A nanobody against isopentenyldiphosphate isomerase from Peptococcus

The starting design was a 115-residue nanobody for which no reliable placement on its target, the Peptococcus isopentenyldiphosphate isomerase, could be found. All structures and binding outcomes here were computed, and none was measured.

Target sequence: MELWELLDAAGSPTGELHRRGDALPQGRYHAIIGVWTLHRQLKRVLITRRAPEKIICPNRWENTGGSVIAGETAPQAAARELREETGLHSTPGDLIQVATIQNGQVFANCFINYTAQPPDSIVLQAEETVDYRWVSLAEIDAIIAAGHFAEPEIIQYRTCRPFLAQALQDL

Starting nanobody: EVQLVESGGGLVQTGDSLRLSCAASGSIASYNAMAWFRQAPGKQRELVARVFKSGITSYADFAKVRFTISRDTAKQTVYLQMSSLRPEDTAVYYCAVPISLKDYWGQGTQVTVSS

The predicted pose of the binder on its target:
């Protein structure tokens, strides 16, 4: 059973545990993470495509993401999701948090990850994702304009885009 | 603790009808969608039907005419009414719900359609 620690409106832990799938009480929030992985040599961003069998946003492109589970920090959750969804290795301390975005009852902790692993070393999570690409920010913009990016992640992308642009320029 | 329990499967003959049920331990009104999938031996799991929180439904092509998804929020149950069953409908049928952007699955119920 996956448990979440609930947050108050300020994003602070309340100590209350919540079962995933139950409705969140009013005035309670949970934390998620989003990770934008930049390849040091390609100077490109990793995106993955959701499987057609996904109930929400089938076939849409997104960054790496997931919930923060009880007992882990946001950087720990981000490292875990990277390994599970992409096979990329990262330590929590190497992830750079660039934003926190509140959307409804969710706090999204947004990170930049850097990798020098071979671009073709991505290992997709079977039945969850069906493709990956290393893309420029202009290509992500075009994917969004075409309606092919996961809608919940668009706000996160737009908030993070200036940080991604600077990080890519600095490579 | 969120649990999804499918029931109503069994052995039936070609042309029969069958109603599958999926009981949820929590409030199904809070899910953005609920869905039925199936997996035949040696095949990939495939969408059969889904119902969104809005009430809008979506069906795979093979199911559009013969199957109906519905839900009963008072009973915390989603149904799949299957009619005019054929041997190719033989599969394990799974109930699923999305939580955030990840899907959660029940254990499945076997449907076997004989000639």

Residues are numbered sequentially along each chain, without an antibody numbering scheme. Changes were always in the binder, and each mutant was built on and compared with the baseline, the best design up to that point.

Introduced into this binder, G26→N/Y104→D, in CDR1 and CDR3 respectively, was a predicted setback for binding. Neither design settled on the target, so no contacts could explain the difference.

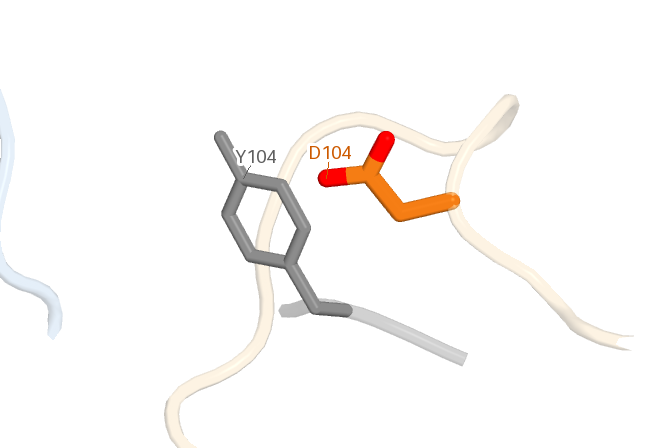
Y104→D with no target residue near enough to draw, in close-up colours of gray for the old side chain, orange for the new and blue for the target. In every panel, a dashed line is a polar contact in that particular model; some don't hold up in repeat predictions, and the text doesn't count them.

Relative to the baseline, G26→H/P98→I/K102→N/D103→L made the predicted interaction weaker. The three CDR3 changes removed a proline and two charges, but with the placement still uncertain, none could be singled out.

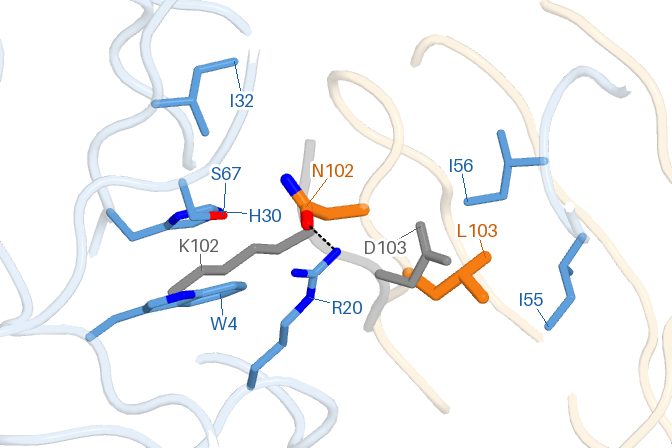
K102→N and D103→L with target W4, R20, I55 and I56.

Under G26→L, predicted affinity held about steady. Adding a hydrophobic side chain at this CDR1 position left the binder without a dependable pose, and the starting design remained the baseline.

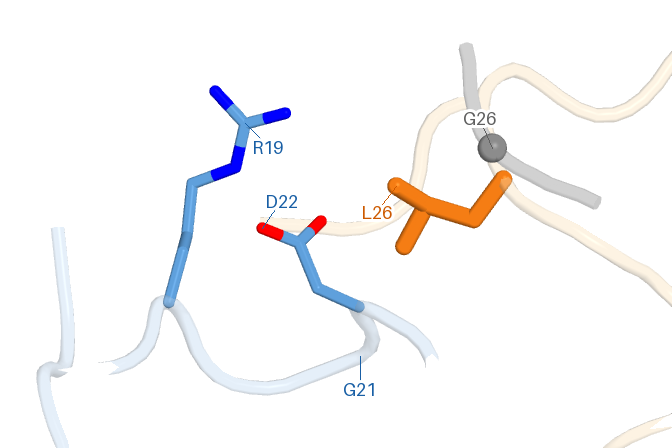
G26→L with target R19, G21 and D22.

L101→Y, in CDR3, was a predicted improvement for binding and became the baseline. The binder now had a defined pose, with Y101 lying against target I32, G65 and G66, all in strands. Glycines leave the backbone exposed, and a flat aromatic ring probably covered that surface better than branched leucine could.

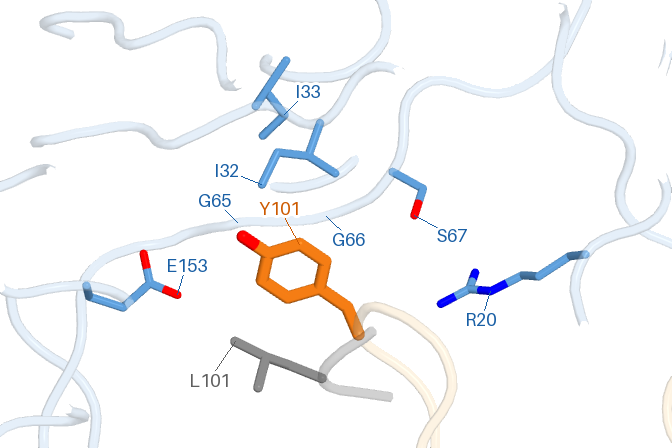
L101→Y with target I32, G65, G66 and S67.

Compared with this baseline, K102→Q weakened the modelled interaction. The CDR3 lysine had rested against target R20, whereas the glutamine mutant had no reliable pose. Lysine's long chain may have mattered, as may its positive charge, given the nearby target E2.

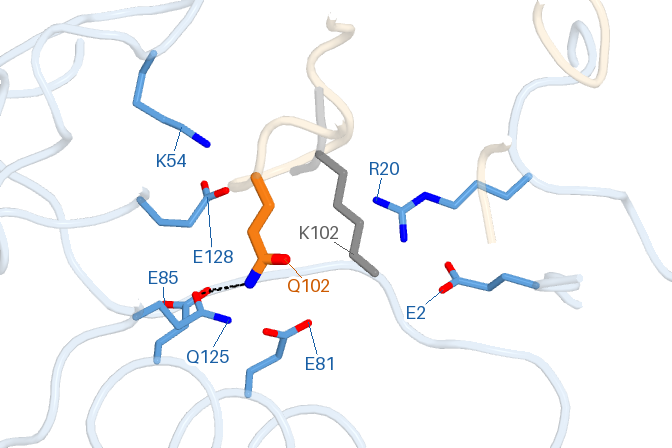
K102→Q with target E2, R20 and K54.

Under Y31→K, expected affinity went down sharply. The CDR1 tyrosine had only grazed target G21, yet with lysine the pose became uncertain. So light a contact hardly explained the loss, though a flexible, charged chain may have suited this spot less than a ring.

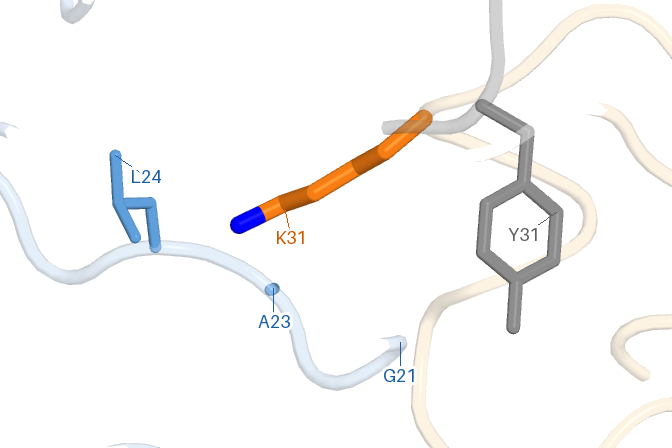
Y31→K with target G21, A23 and L24.

Introduced together, A33→S/R50→L/I99→Q/Y101→Q were a large predicted setback, and left no dependable pose. Binder A33 had brushed target I55 and I56, while binder R50, in CDR2, had lain against target I55 and hydrogen-bonded to its backbone. In CDR3, I99 had touched target G21 and made a backbone hydrogen bond to target R20. Losing the Y101 ring or the arginine's hydrogen bond could each have been costly, but their effects were not separable.

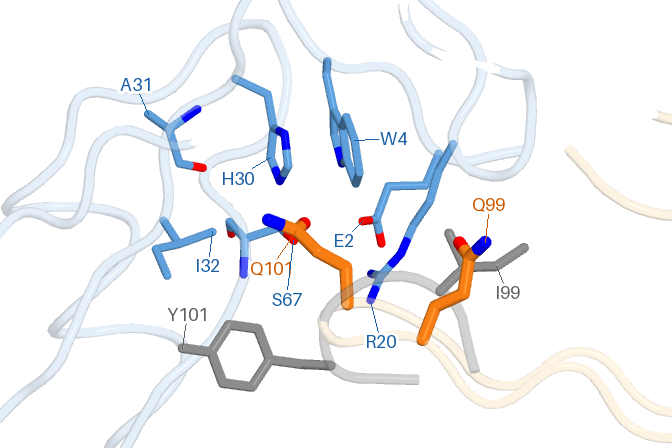
Y101→Q and I99→Q with target W4, R20, H30 and I32.

Relative to the baseline, I99→V/D103→Q made the predicted interaction much stronger, and both CDR3 changes were carried forward. V99 kept the contact with target G21 and packed against target R20, though the backbone hydrogen bond was not seen here. D103 had formed a salt bridge with target K54, besides touching target I55 and hydrogen-bonding to its backbone. Q103 kept both I55 contacts, packed against K54 and added a hydrogen bond to the backbone of target E53. Glutamine is longer than aspartate and can donate hydrogen bonds, which plausibly suited this loop, but the credit belonged to the pair.

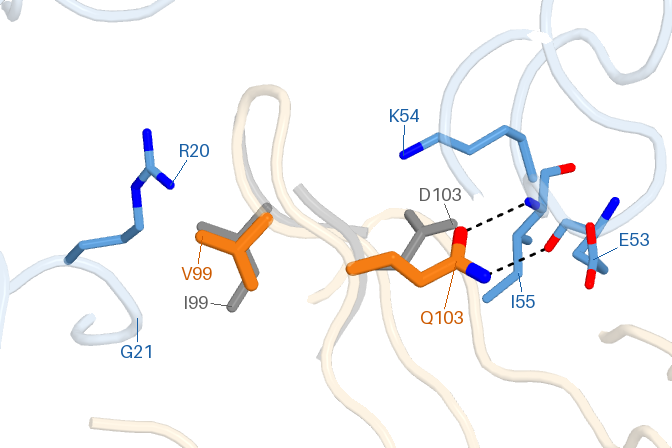
D103→Q and I99→V with target R20, G21, E53, K54 and I55.

With Y31→F/P98→H, computed affinity held roughly steady, and the baseline was kept. F31 sat more fully on target G21 than tyrosine had, and H98, in CDR3, lay against target I55 and I56 as proline had. Elsewhere, framework R45 gained a salt bridge with target E53, and binder A96 met target I55. The added contacts brought no clear benefit.

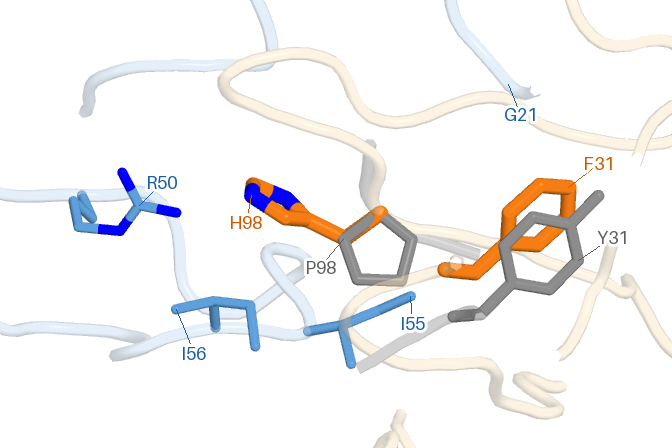
P98→H and Y31→F with target G21, R50, I55 and I56.

A35→M/Q103→V was a major setback for predicted binding, leaving the placement uncertain. Binder A35, in CDR1, had packed against target I55, where methionine may have been too bulky. Valine at 103 could not supply glutamine's side-chain hydrogen bonds to the backbone of target E53 and I55. Either change might have been responsible.

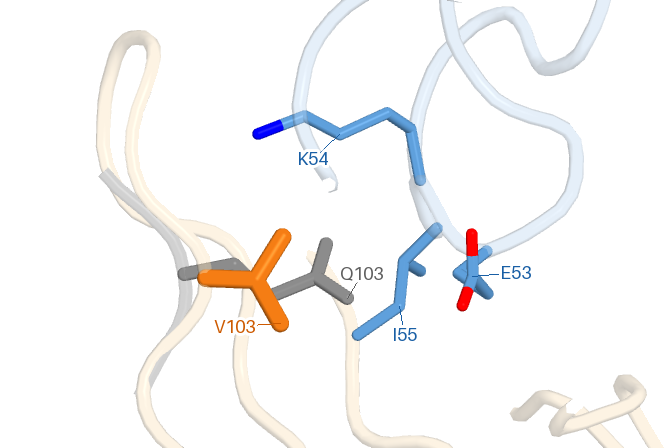
Q103→V with target E53, K54 and I55.

Against the baseline, V97→S/S100→P, both in CDR3, made the modelled interaction far weaker. Position 97 skimmed target I55 before and after. P100 retained serine's packing on target W4 and backbone hydrogen bond to target R20, but lost the hydrogen bond to target S67. Binder K102 also lost a salt bridge with target E2, and binder R50 its packing on target I55, although Y104 gained a hydrogen bond to the backbone of target R20. Proline lacks a hydroxyl and constrains the backbone, so it may have disturbed the loop, but it was not tested alone.

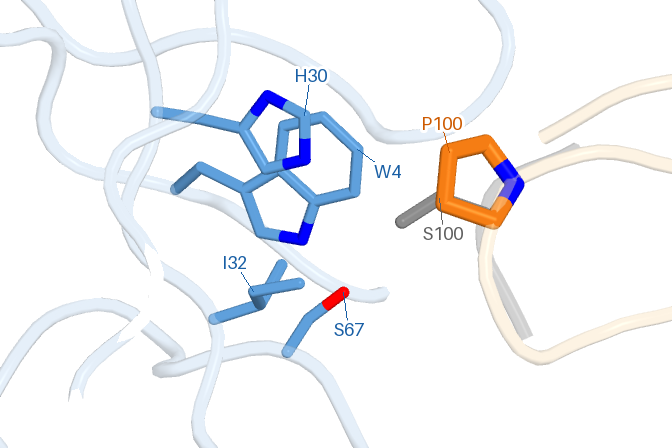
S100→P with target W4, H30, I32 and S67.

Under S30→T/R50→Y/F52→L/P98→G, predicted affinity fell steeply and no reliable pose remained. Binder S30 had rested on target A23. The other three had surrounded target I55 and I56, with R50 bonded to the I55 backbone, F52 grazing I56 and P98 touching both. Altering so much of that surround probably loosened the hold on this hydrophobic pair.

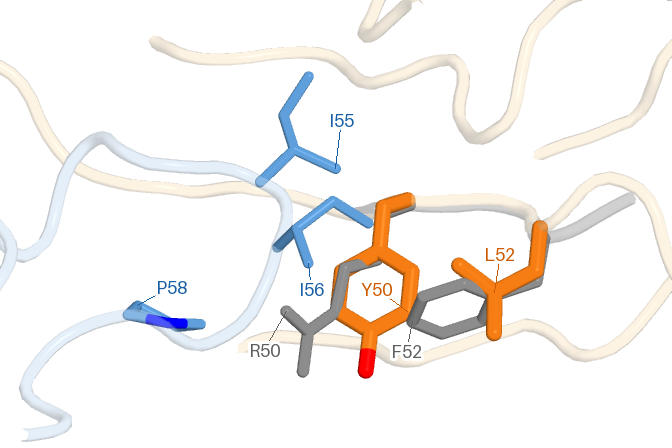
R50→Y and F52→L with target I55, I56 and P58.

Introduced into the baseline, Y31→F/M34→V/K53→R/P98→H was a predicted improvement, and all four changes were kept. F31 again settled on target G21, and H98 on target I55 and I56. Binder S27 gained a backbone-to-backbone hydrogen bond with G21 and packing on target A23, while V99 lost its contact with G21. Since Y31→F/P98→H had been neutral, the gain seemed to require M34→V in CDR1, K53→R in CDR2, or both. Neither position touched the target consistently before or after, so the effect was presumably indirect, perhaps through loop shape.

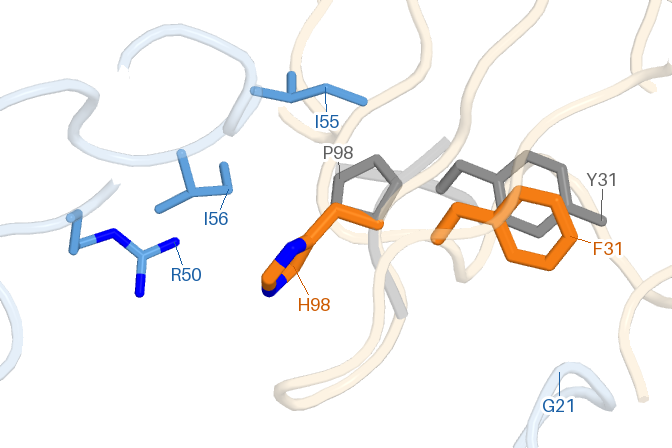
P98→H and Y31→F with target G21, R50, I55 and I56.

Relative to that design, S30→K/F52→E/V99→Q/Q103→W made the expected interaction much weaker, and the pose became uncertain. Binder S30 had packed on target A23, F52 on target I56, and V99 on target R20, to which its backbone was also hydrogen-bonded. Glutamate would be a poor partner for isoleucine, and bulky tryptophan was unlikely to reproduce the bonds of Q103 to the target backbone, though no change was isolated.

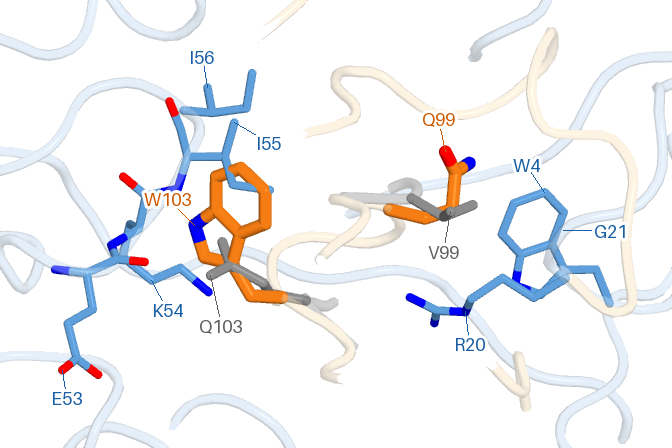
Q103→W and V99→Q with target R20, G21, E53, K54 and I55.

Under S27→K/N32→P/F52→I/Y101→G, predicted affinity went down greatly, and the binder shifted on the target. K27 only brushed target R19, G21 and D22, lacking serine's hydrogen bond and packing. I52 no longer held target I56, and binder position 32 had no consistent contact in either form. G101 made a backbone hydrogen bond to target R20 but gave up the ring's packing on target I32, G65 and G66. Binder V99 moved from R20 to target G21, whose backbone S100 now bonded, and F31 came off G21. The missing ring was a plausible cause among several.

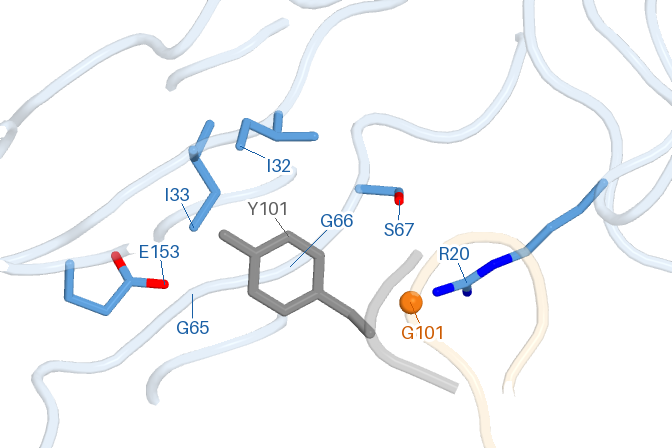
Y101→G with target R20, I32, G65 and G66.

The best design overall carried Y31→F/M34→V/K53→R/P98→H/I99→V/L101→Y/D103→Q. It had a confidently modelled interface and was predicted to bind far better than the start.

Its sequence: EVQLVESGGGLVQTGDSLRLSCAASGSIASFNAVAWFRQAPGKQRELVARVFRSGITSYADFAKVRFTISRDTAKQTVYLQMSSLRPEDTAVYYCAVHVSYKQYWGQGTQVTVSS

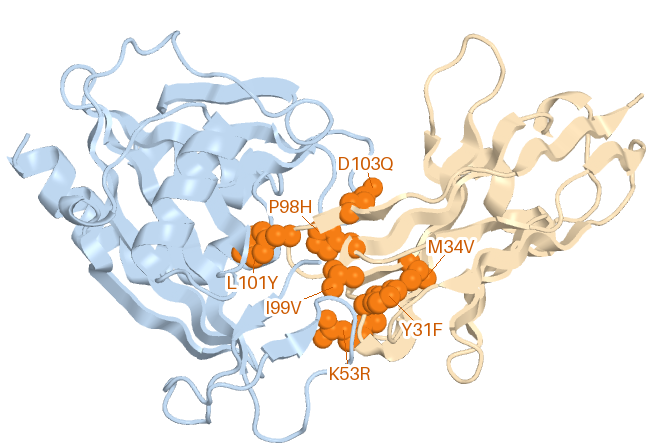
The whole complex, with the target pale blue, the binder pale orange and side chains differing from the start as orange spheres.

For this target, the predictions favored an interface led by CDR3, with tyrosine at binder position 101 covering target I32, G65 and G66. Beside it they favored a small hydroxyl-bearing S100, touching target W4 and hydrogen-bonding to target H30 and S67, and a positive K102 paired with target E2. Binder V99, K102 and Y104 packed around target R20.

On the target loop from E53 to I56, the predictions favored nonpolar packing combined with hydrogen bonds to the backbone. Binder R50 and Q103 supplied those bonds, small A35 and A96 lay against target I55, H98 touched both isoleucines, and F52 covered target I56. Framework F37, R45 and W105 met target E53, the arginine through a salt bridge. In CDR1, serines at 27 and 30 and a ring at 31 suited target G21 and A23.

The clearest things to avoid, each predicted to hurt on its own, were lysine at binder position 31 and glutamine at 102. Removing the ring at 101, placing proline at 100, enlarging A35, or replacing R50, F52 or Q103 also accompanied large predicted losses, but only alongside other changes, so those warnings were less certain.